Nanobody variants against a Uma2 family endonuclease

The target is a Uma2 family endonuclease from an Acidobacteriota bacterium, possibly a single domain of the protein. Its site combines an extended N-terminal segment, a helix leading into an acidic loop, and a short strand.

Target sequence: MGLAQKKPSFVTPQEYLTLEREAEFRHEYLNGEIFEMAGTNRRHNQISINLIRIIATQTFERGCSVYGSDMRIRIPNENYTYPDVVAICGDEKFEDASEDNLLNPIVIIEVLSKSTEAYDRGTKFEQYQTIPSFQEYVLVTQEPYRVEHFVRQDVSMWTYFEFRKPDDKVKLDSIGCELCLNDIYYKVEQTFPKEIKE

Starting nanobody, 122 residues: QVQLQESGGGLVQAGGSLRLSCAASGSIYRILLMGWYRQAPGKEREFVATILKGGTANYADSVKGRFTISRDNAKNTVYLQMNSLKPEDTAVYYCAVLAFERGGGGPLDDYWGQGTQVTVSS

A model of the two together, with the target as the first chain:
């Protein structure tokens, strides 16, 4: 009988980094477990590029950096993720000389898909809240168009805003940047959806 | 379900050689790491060798220079070439893989074979 015995894996952070630095595909690391990242589509990619362009254009001259989904971040409890967009102003801090694990993101933005929405909204946000530099969390829904903005007020308090109109503006005060929904969704559907019942 | 089919064990004289094989099949999806562990009677299971999909191998000090791990990614098969065998190498050898399972959406897990006996006579 060739049936394998399945056992829950526990992987140390050091073992994860060794595997991940050689991996063909990216994986996120949470509390000893490794998870495959979901694939992305044209809409996801277009939103991500729009966000990077908007932020870079407004913050480049002030010494800020913006990174896409290939920048891994390290969470204080030694978890690792790849946010869709990460922004930071001032000195960047990395875990080691490889500069492949950012420690101090200020703004994190996730572009939601149906398969990841619950995770990004719950567990991922909970993990990011432990990052001392982390001030603003933005969730961008692909369909319908919606942007949700969480702003840290203190260690345990966040304010929440929701934006749905094309000329709505999301102010990222922690990095001195403004996102207009019309720009976030540029060329995603070629137009905003018609207003519907709600 | 995941299947690990081990083969190649047996009885051999000290100084001899054996080649172990382990083929992974079934619902397995993307194997990141394959390897071999062993357990002698009355002892704890110990690491022998692992190999990453890209070919990077790691060995226990006790087998370096004598054992060679390799894998055929197209066949999802890992091999352990054991040369210059010693009575101390006598153990049950277990195939282990670190992999995802199809349709689960769950985390990377360990999968263990049932083991193959290697006996090295003096």
């Amino acid at each position: 009988m060739g049936l394998a015995q399945k056992k829950p894996s526990f992987v140390t952070p050091q073992e994860y980094l060794t595997l991940e630095r050689e991996a063909e595909f990216r994986h996120e690391y949470l509390n000893g477990e490794i998870f495959e990242m979901a694939g992305t589509n044209r809409r996801h990619n277009q939103i991500s590029i729009n966000l990077i362009r908007i932020i870079a254009t407004q913050t480049f001259e002030r010494g800020c950096s913006v990174y896409g989904s290939d920048m891994r971040i390290r969470i204080p409890n030694e978890n690792y993720t790849y946010p869709d967009v990460v922004a930071i102003c001032g000195d960047e801090k990395f875990e080691d000389a490889s500069e492949d694990n950012l420690l101090n993101p200020i703004v994190i933005i996730e572009v939601l898909s149906k398969s990841t929405e619950a995770y990004d909204r719950g567990t991922k946000f909970e993990q990011y809240q432990t990052i001392p530099s982390f001030q603003e969390y933005v969730l961008v829904t692909q369909e319908p168009y919606r942007v949700e903005h969480f702003v840290r007020q203190d260690v345990s308090m966040w304010t929440y805003f929701e934006f749905r109109k094309p000329d709505d503006k999301v102010k990222l005060d922690s990095i001195g940047c403004e996102l207009c929904l019309n720009d976030i969704y540029y060329k995603v559907e070629q137009t905003f959806p018609k207003e519907i019942k709600e | 379900q995941v299947q690990l089919q081990e083969s190649g064990g047996g009885l051999v004289q000290a100084g001899g050689s054996l080649r172990l094989s382990c083929a992974a099949s079934g619902s397995i999806y993307r194997i990141l790491l394959m390897g071999w562990y062993r357990q002698a009677p009355g002892k704890e299971r110990e690491f022998v060798a692992t190999i990453l999909k890209g070919g990077t191998a790691n060995y226990a000090d006790s087998v370096k220079g004598r054992f060679t791990i390799s894998r055929d990614n197209a066949k999802n098969t890992v091999y352990l070439q054991m040369n210059s065998l010693k009575p101390e190498d006598t153990a049950v050898y277990y195939c282990a893989v670190l992999a995802f399972e199809r349709g689960g959406g769950g985390p990377l897990d360990d999968y263990w074979g049932q083991g193959t006996q290697v006996t090295v006579s003096s």

Numbering is sequential along each chain, with no antibody scheme applied. At the start, the binder's framework and late CDR3 pair with the target's N-terminal segment. CDR3 also lies along target Glu33 to Glu36, CDR1 reaches target Phe25 and Glu36, and CDR2 meets target Glu22 and Glu24.

All structures and binding effects here are inferred by computation, not observed. Each variant is built on the best design so far, the incumbent, and compared with it.

Variant 1. With Y29L and D110I introduced, predicted affinity falls sharply. In the starting design, CDR1 Tyr29 hydrogen-bonds to target Glu36, while CDR3 Asp110 pairs with the backbone of target Lys7 and hydrogen-bonds to target Ser9. Neither replacement has a polar side chain, which may matter, but no reliable pose emerges and the two effects cannot be separated.

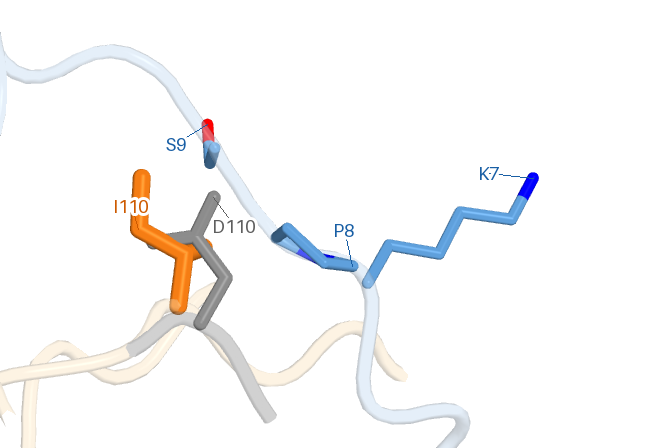
D110I beside target Lys7, Pro8 and Ser9, with the old side chain gray, the new one orange and target residues blue. These views use one predicted model apiece and draw its polar contacts as dashes; the description keeps to bonds found in a majority of the models.

Variant 2. The G106M and D110H variant is compared with the incumbent, and its predicted binding is much worse. CDR3 Gly106 has no steady target contact to lose, while histidine puts a ring where Asp110 meets target Lys7 and Ser9. The model cannot place this binder with confidence, so the cause stays open.

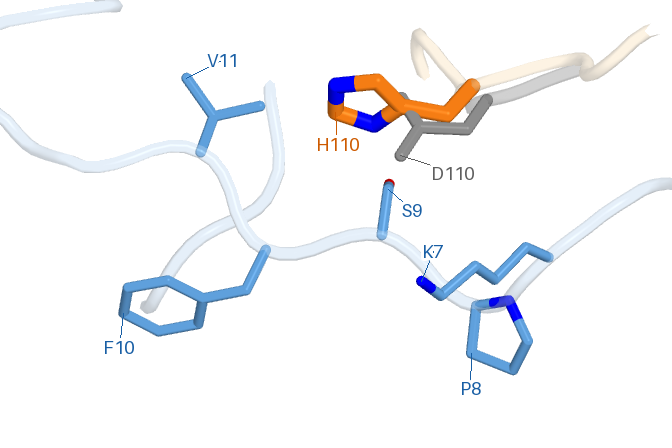
D110H beside target residues Lys7 through Val11.

Variant 3. For K53Y, the model expects binding to hold. CDR2 Lys53 forms a salt bridge with target Glu24, which tyrosine replaces with a hydrogen bond and packing. Binder Leu32 and Leu33 gain nonpolar contacts around target Leu19, while binder Asp110 stops packing on target Ser9. The exchanges appear to balance, and the incumbent stays.

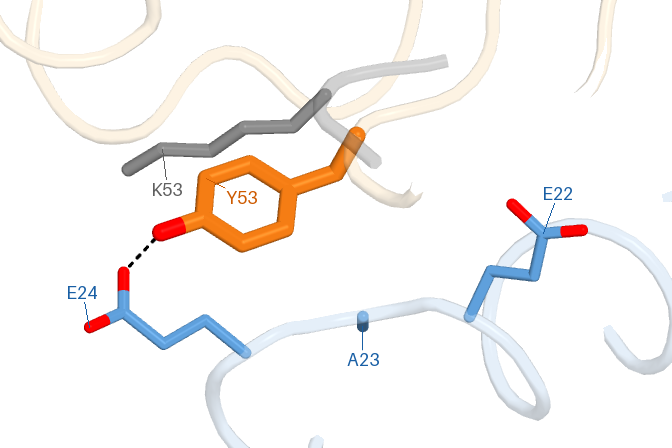
K53Y beside target Glu22, Ala23 and Glu24.

Variant 4. What K53Y with D110E does to predicted binding is improve it. Tyr53 behaves as before. Glu110 keeps the backbone pairing with target Lys7 and packs on target Ser9, though it no longer hydrogen-bonds to the serine, and binder Tyr29 loses its bond to target Glu36. Since K53Y alone is neutral, the gain points to D110E in this background, perhaps because the longer side chain preserves the Ser9 packing. Both mutations enter the incumbent.

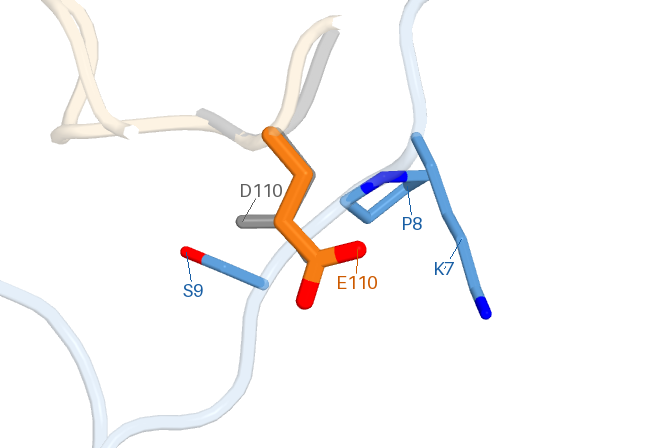
D110E beside target Lys7, Pro8 and Ser9.

Variant 5. Should the binder carry G54L, its affinity is expected to fall. CDR2 Gly54 hydrogen-bonds through its backbone to target Glu22, whereas leucine only packs there. Binder Leu32 also leaves target Leu19. Glycine may allow a loop shape that presents the backbone to the carboxylate, and it is retained.

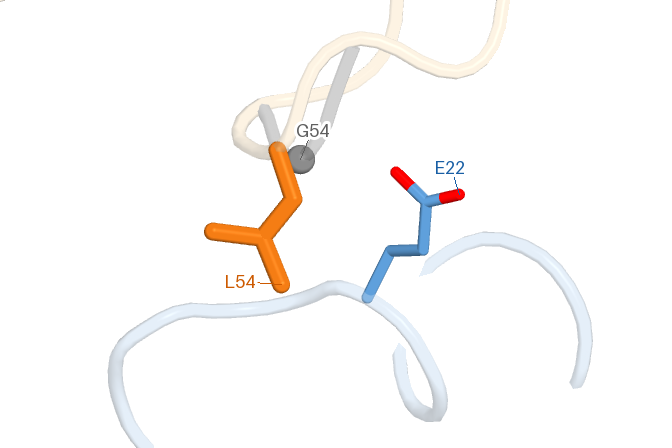
G54L beside target Glu22.

Variant 6. With P107L and E110Q introduced, modelled affinity rises. In CDR3, Leu107 packs on target Glu33 and Phe35 as proline does, and Gln110 keeps the contacts of glutamate without its charge. Binder Gly106 gains a backbone hydrogen bond with target Glu36, and binder Tyr29 recovers its bond to that residue, although some packing on target Leu19 and Ile34 is lost. Removing proline may let CDR3 follow the target strand further, but neither mutation is isolated. Both are carried forward.

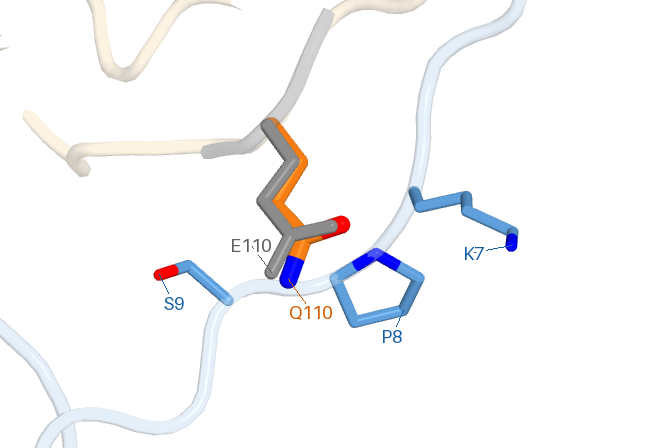
E110Q beside target Lys7, Pro8 and Ser9.

Variant 7. Set against the incumbent, F100D is predicted to bind far worse. CDR3 Phe100 packs on target His27, Phe35 and Glu36. Aspartate gives up that packing and brings a negative charge close to Glu36. The pose shifts, and binder Gln1 and Val2 lose their hold on the target's N-terminal segment. Lost packing and repulsion probably both contribute.

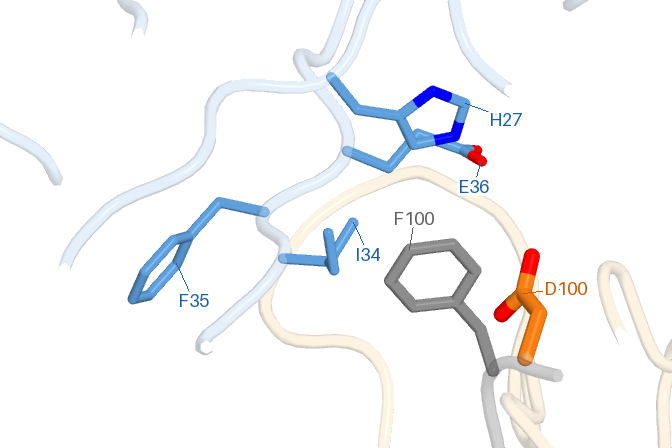
F100D beside target His27, Ile34, Phe35 and Glu36.

Variant 8. For Y29D with L32I, the model expects a steep fall in binding and finds no dependable pose. In the incumbent's CDR1, Tyr29 bonds to target Glu36 and Leu32 packs on target His27. Aspartate would set one acid near another, and isoleucine branches closer to the backbone. Repulsion is a plausible cause, but the pair leaves it unproven.

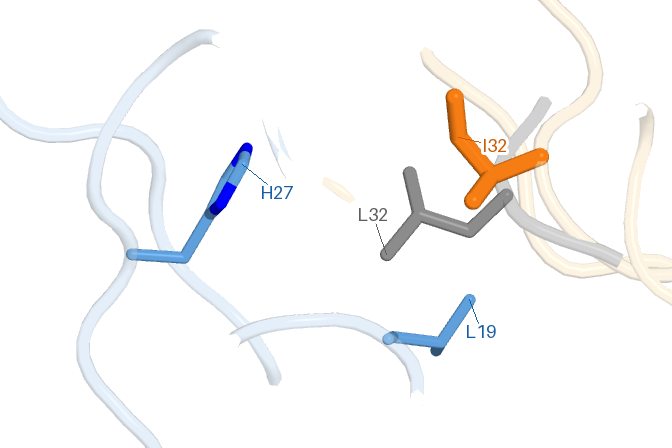
L32I beside target Leu19 and His27.

Variant 9. Together, L52S and L108I reduce predicted binding. CDR2 Leu52 packs on target Thr18, Leu19 and Glu22 in the helix. Serine offers only a hydrogen bond to Glu22, and binder Gly54 loses its own bond there. In CDR3, Ile108 keeps the backbone pairing and packing that leucine has with target Ile34. Lost helix coverage is the likelier cause, though neither mutation is tested alone.

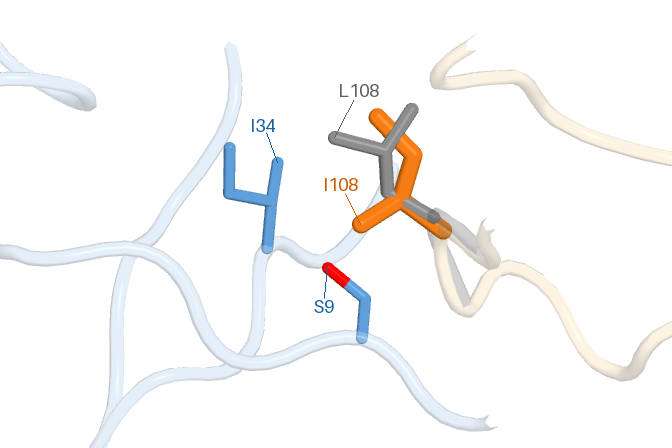
L108I beside target Ser9 and Ile34.

Variant 10. Should the binder carry Y111L, its computed affinity will drop sharply. Tyr111, at the end of CDR3, spans target Ala4 and Lys6, while leucine reaches only Lys6. Across the interface, binder Tyr53 and Gly54 lose their bonds to target Glu24 and Glu22. The ring may therefore help seat the whole binder.

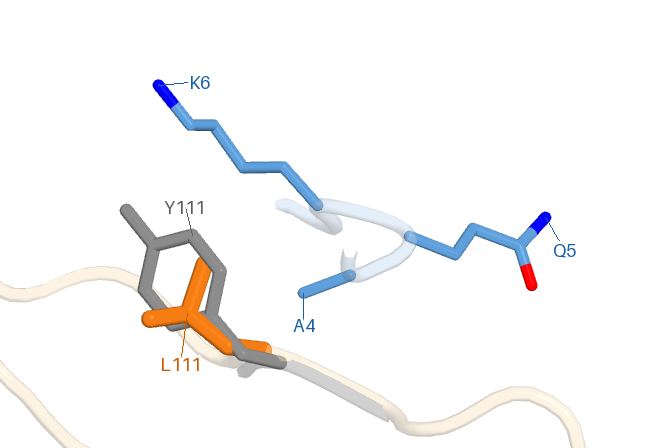
Y111L beside target Ala4, Gln5 and Lys6.

Variant 11. With Y53I and G106R introduced, predicted affinity holds steady. Ile53 gives up tyrosine's bond and packing with target Glu24 and only grazes target Glu22 and Ala23. Arg106 keeps the backbone bond with target Glu36 and adds packing on it and target Ala38. A loss may offset a gain, or both may be minor. Neither mutation is kept.

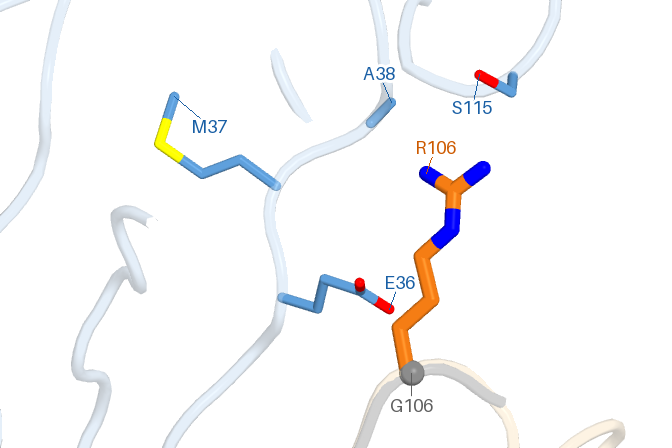
G106R beside target Glu36, Met37, Ala38 and Ser115.

Variant 12. The R30Q variant is compared with the incumbent, and its predicted binding is better. By this stage CDR1 Arg30 lacks its original salt bridge with target Glu36, instead packing on target Phe25 and His27 and hydrogen-bonding to the histidine. Glutamine keeps that bond and the Phe25 packing, and binder Leu32 returns to target Leu19. A smaller, neutral donor seems to fit better here. R30Q joins the incumbent.

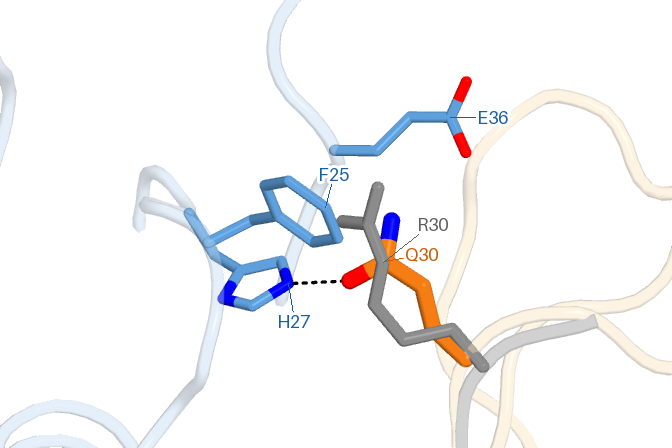
R30Q beside target Phe25, His27 and Glu36.

Variant 13. For F100Q, the model expects binding to fall a long way. Glutamine removes the ring that packs on target His27, Phe35 and Glu36, and no trustworthy pose remains. Because glutamine is neutral, repulsion is unlikely to be the whole explanation for F100D. The nonpolar ring itself appears to matter.

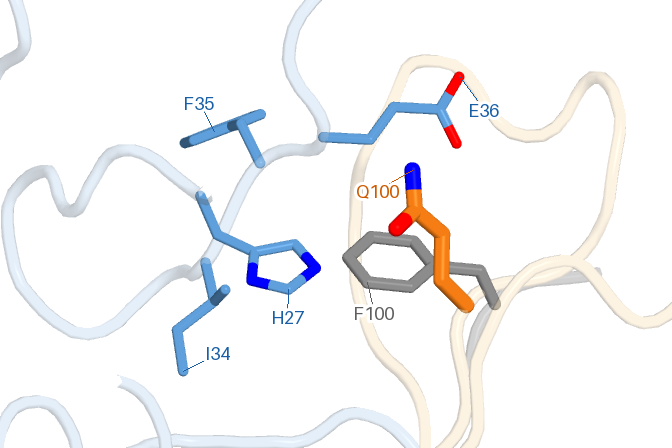
F100Q, laid onto the earlier design's pose, beside target His27, Ile34, Phe35 and Glu36.

Variant 14. What F100Y with L108F does to predicted binding is greatly reduce it. Tyrosine adds a hydroxyl to the ring that meets target His27, Phe35 and Glu36, and phenylalanine enlarges the side chain against target Ile34. Either could crowd the interface, but with no settled pose, neither can be singled out.

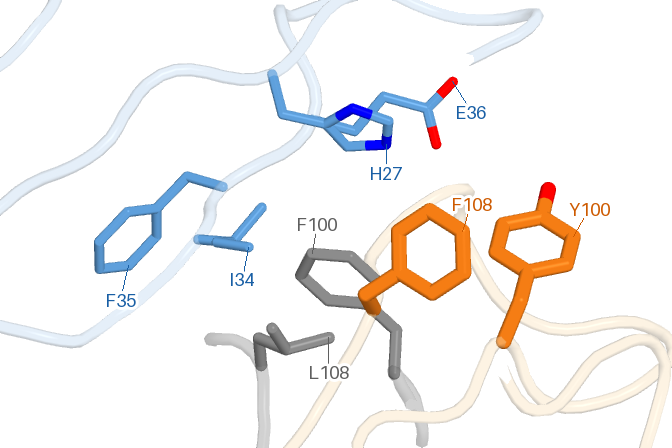
F100Y and L108F beside target His27, Ile34, Phe35 and Glu36.

Variant 15. Should the binder carry D109Y, its affinity is predicted to fall steeply. CDR3 Asp109 packs on target Lys6 and forms a salt bridge with it. Tyrosine packs on Lys6 and target Pro8 but cannot pair with the charge, and binder Leu32 slips off target Leu19. The added surface seems a poor exchange for the salt bridge.

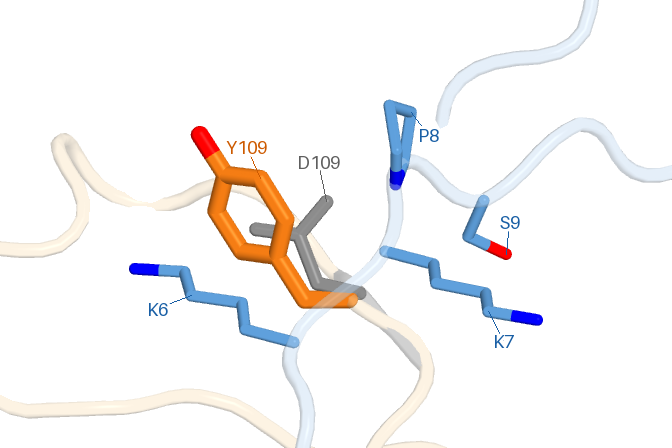
D109Y beside target Lys6, Lys7, Pro8 and Ser9.

Variant 16. With G106M introduced alone, modelled affinity falls sharply. Methionine keeps glycine's backbone bond with target Glu36 and adds packing on target Glu36, Met37 and Ala38. These contacts do not explain the loss. Nor does size alone, since arginine is tolerated here alongside Y53I.

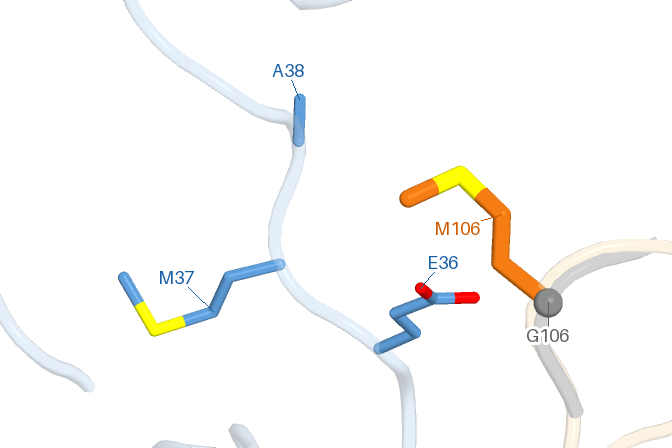
G106M beside target Glu36, Met37 and Ala38.

The best design overall is variant 12, which differs from the start by R30Q, K53Y, P107L and D110Q. It is predicted to bind far better than the starting nanobody, with a confidently modelled interface.

Final sequence: QVQLQESGGGLVQAGGSLRLSCAASGSIYQILLMGWYRQAPGKEREFVATILYGGTANYADSVKGRFTISRDNAKNTVYLQMNSLKPEDTAVYYCAVLAFERGGGGLLDQYWGQGTQVTVSS

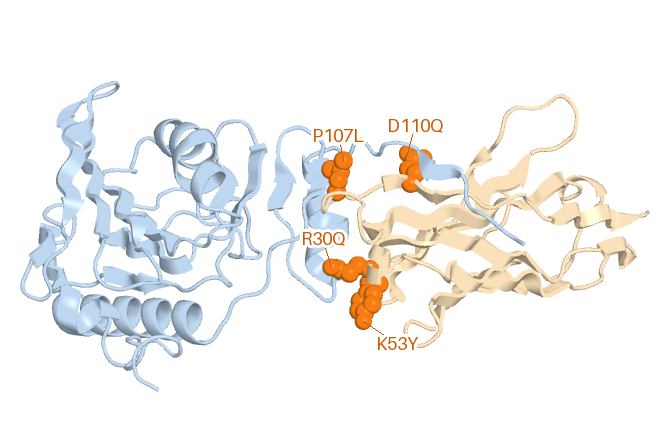
The final complex, with the target pale blue, the binder pale orange and the side chains that differ from the start as orange spheres.

The predictions favor a binder that pairs backbone to backbone with two stretches of this target. Binder Val2, Leu4, Gln110 and Trp112 follow target Gly2 to Lys7, while binder Gly106 and Leu108 follow target Glu36 and Ile34. The clearest side-chain preferences are all in CDR3: phenylalanine at 100 against target His27 and Phe35, an acid at 109 for target Lys6, and tyrosine at 111 across target Ala4 and Lys6.

Around that core, the predictions favor glutamine at binder position 30 beside target Phe25 and His27, and glycine at 54 beside target Glu22. On evidence from paired mutations, they also favor tyrosine at 29, leucine at 52 and 107, and a longer polar side chain at 110. Position 53 appears to need no positive charge.

The changes to avoid are small or polar replacements for binder Phe100, acids beside target Glu36, loss of the Asp109 charge or the Tyr111 ring, leucine at 54 and methionine at 106. Extra packing alone is no assurance of better predicted binding.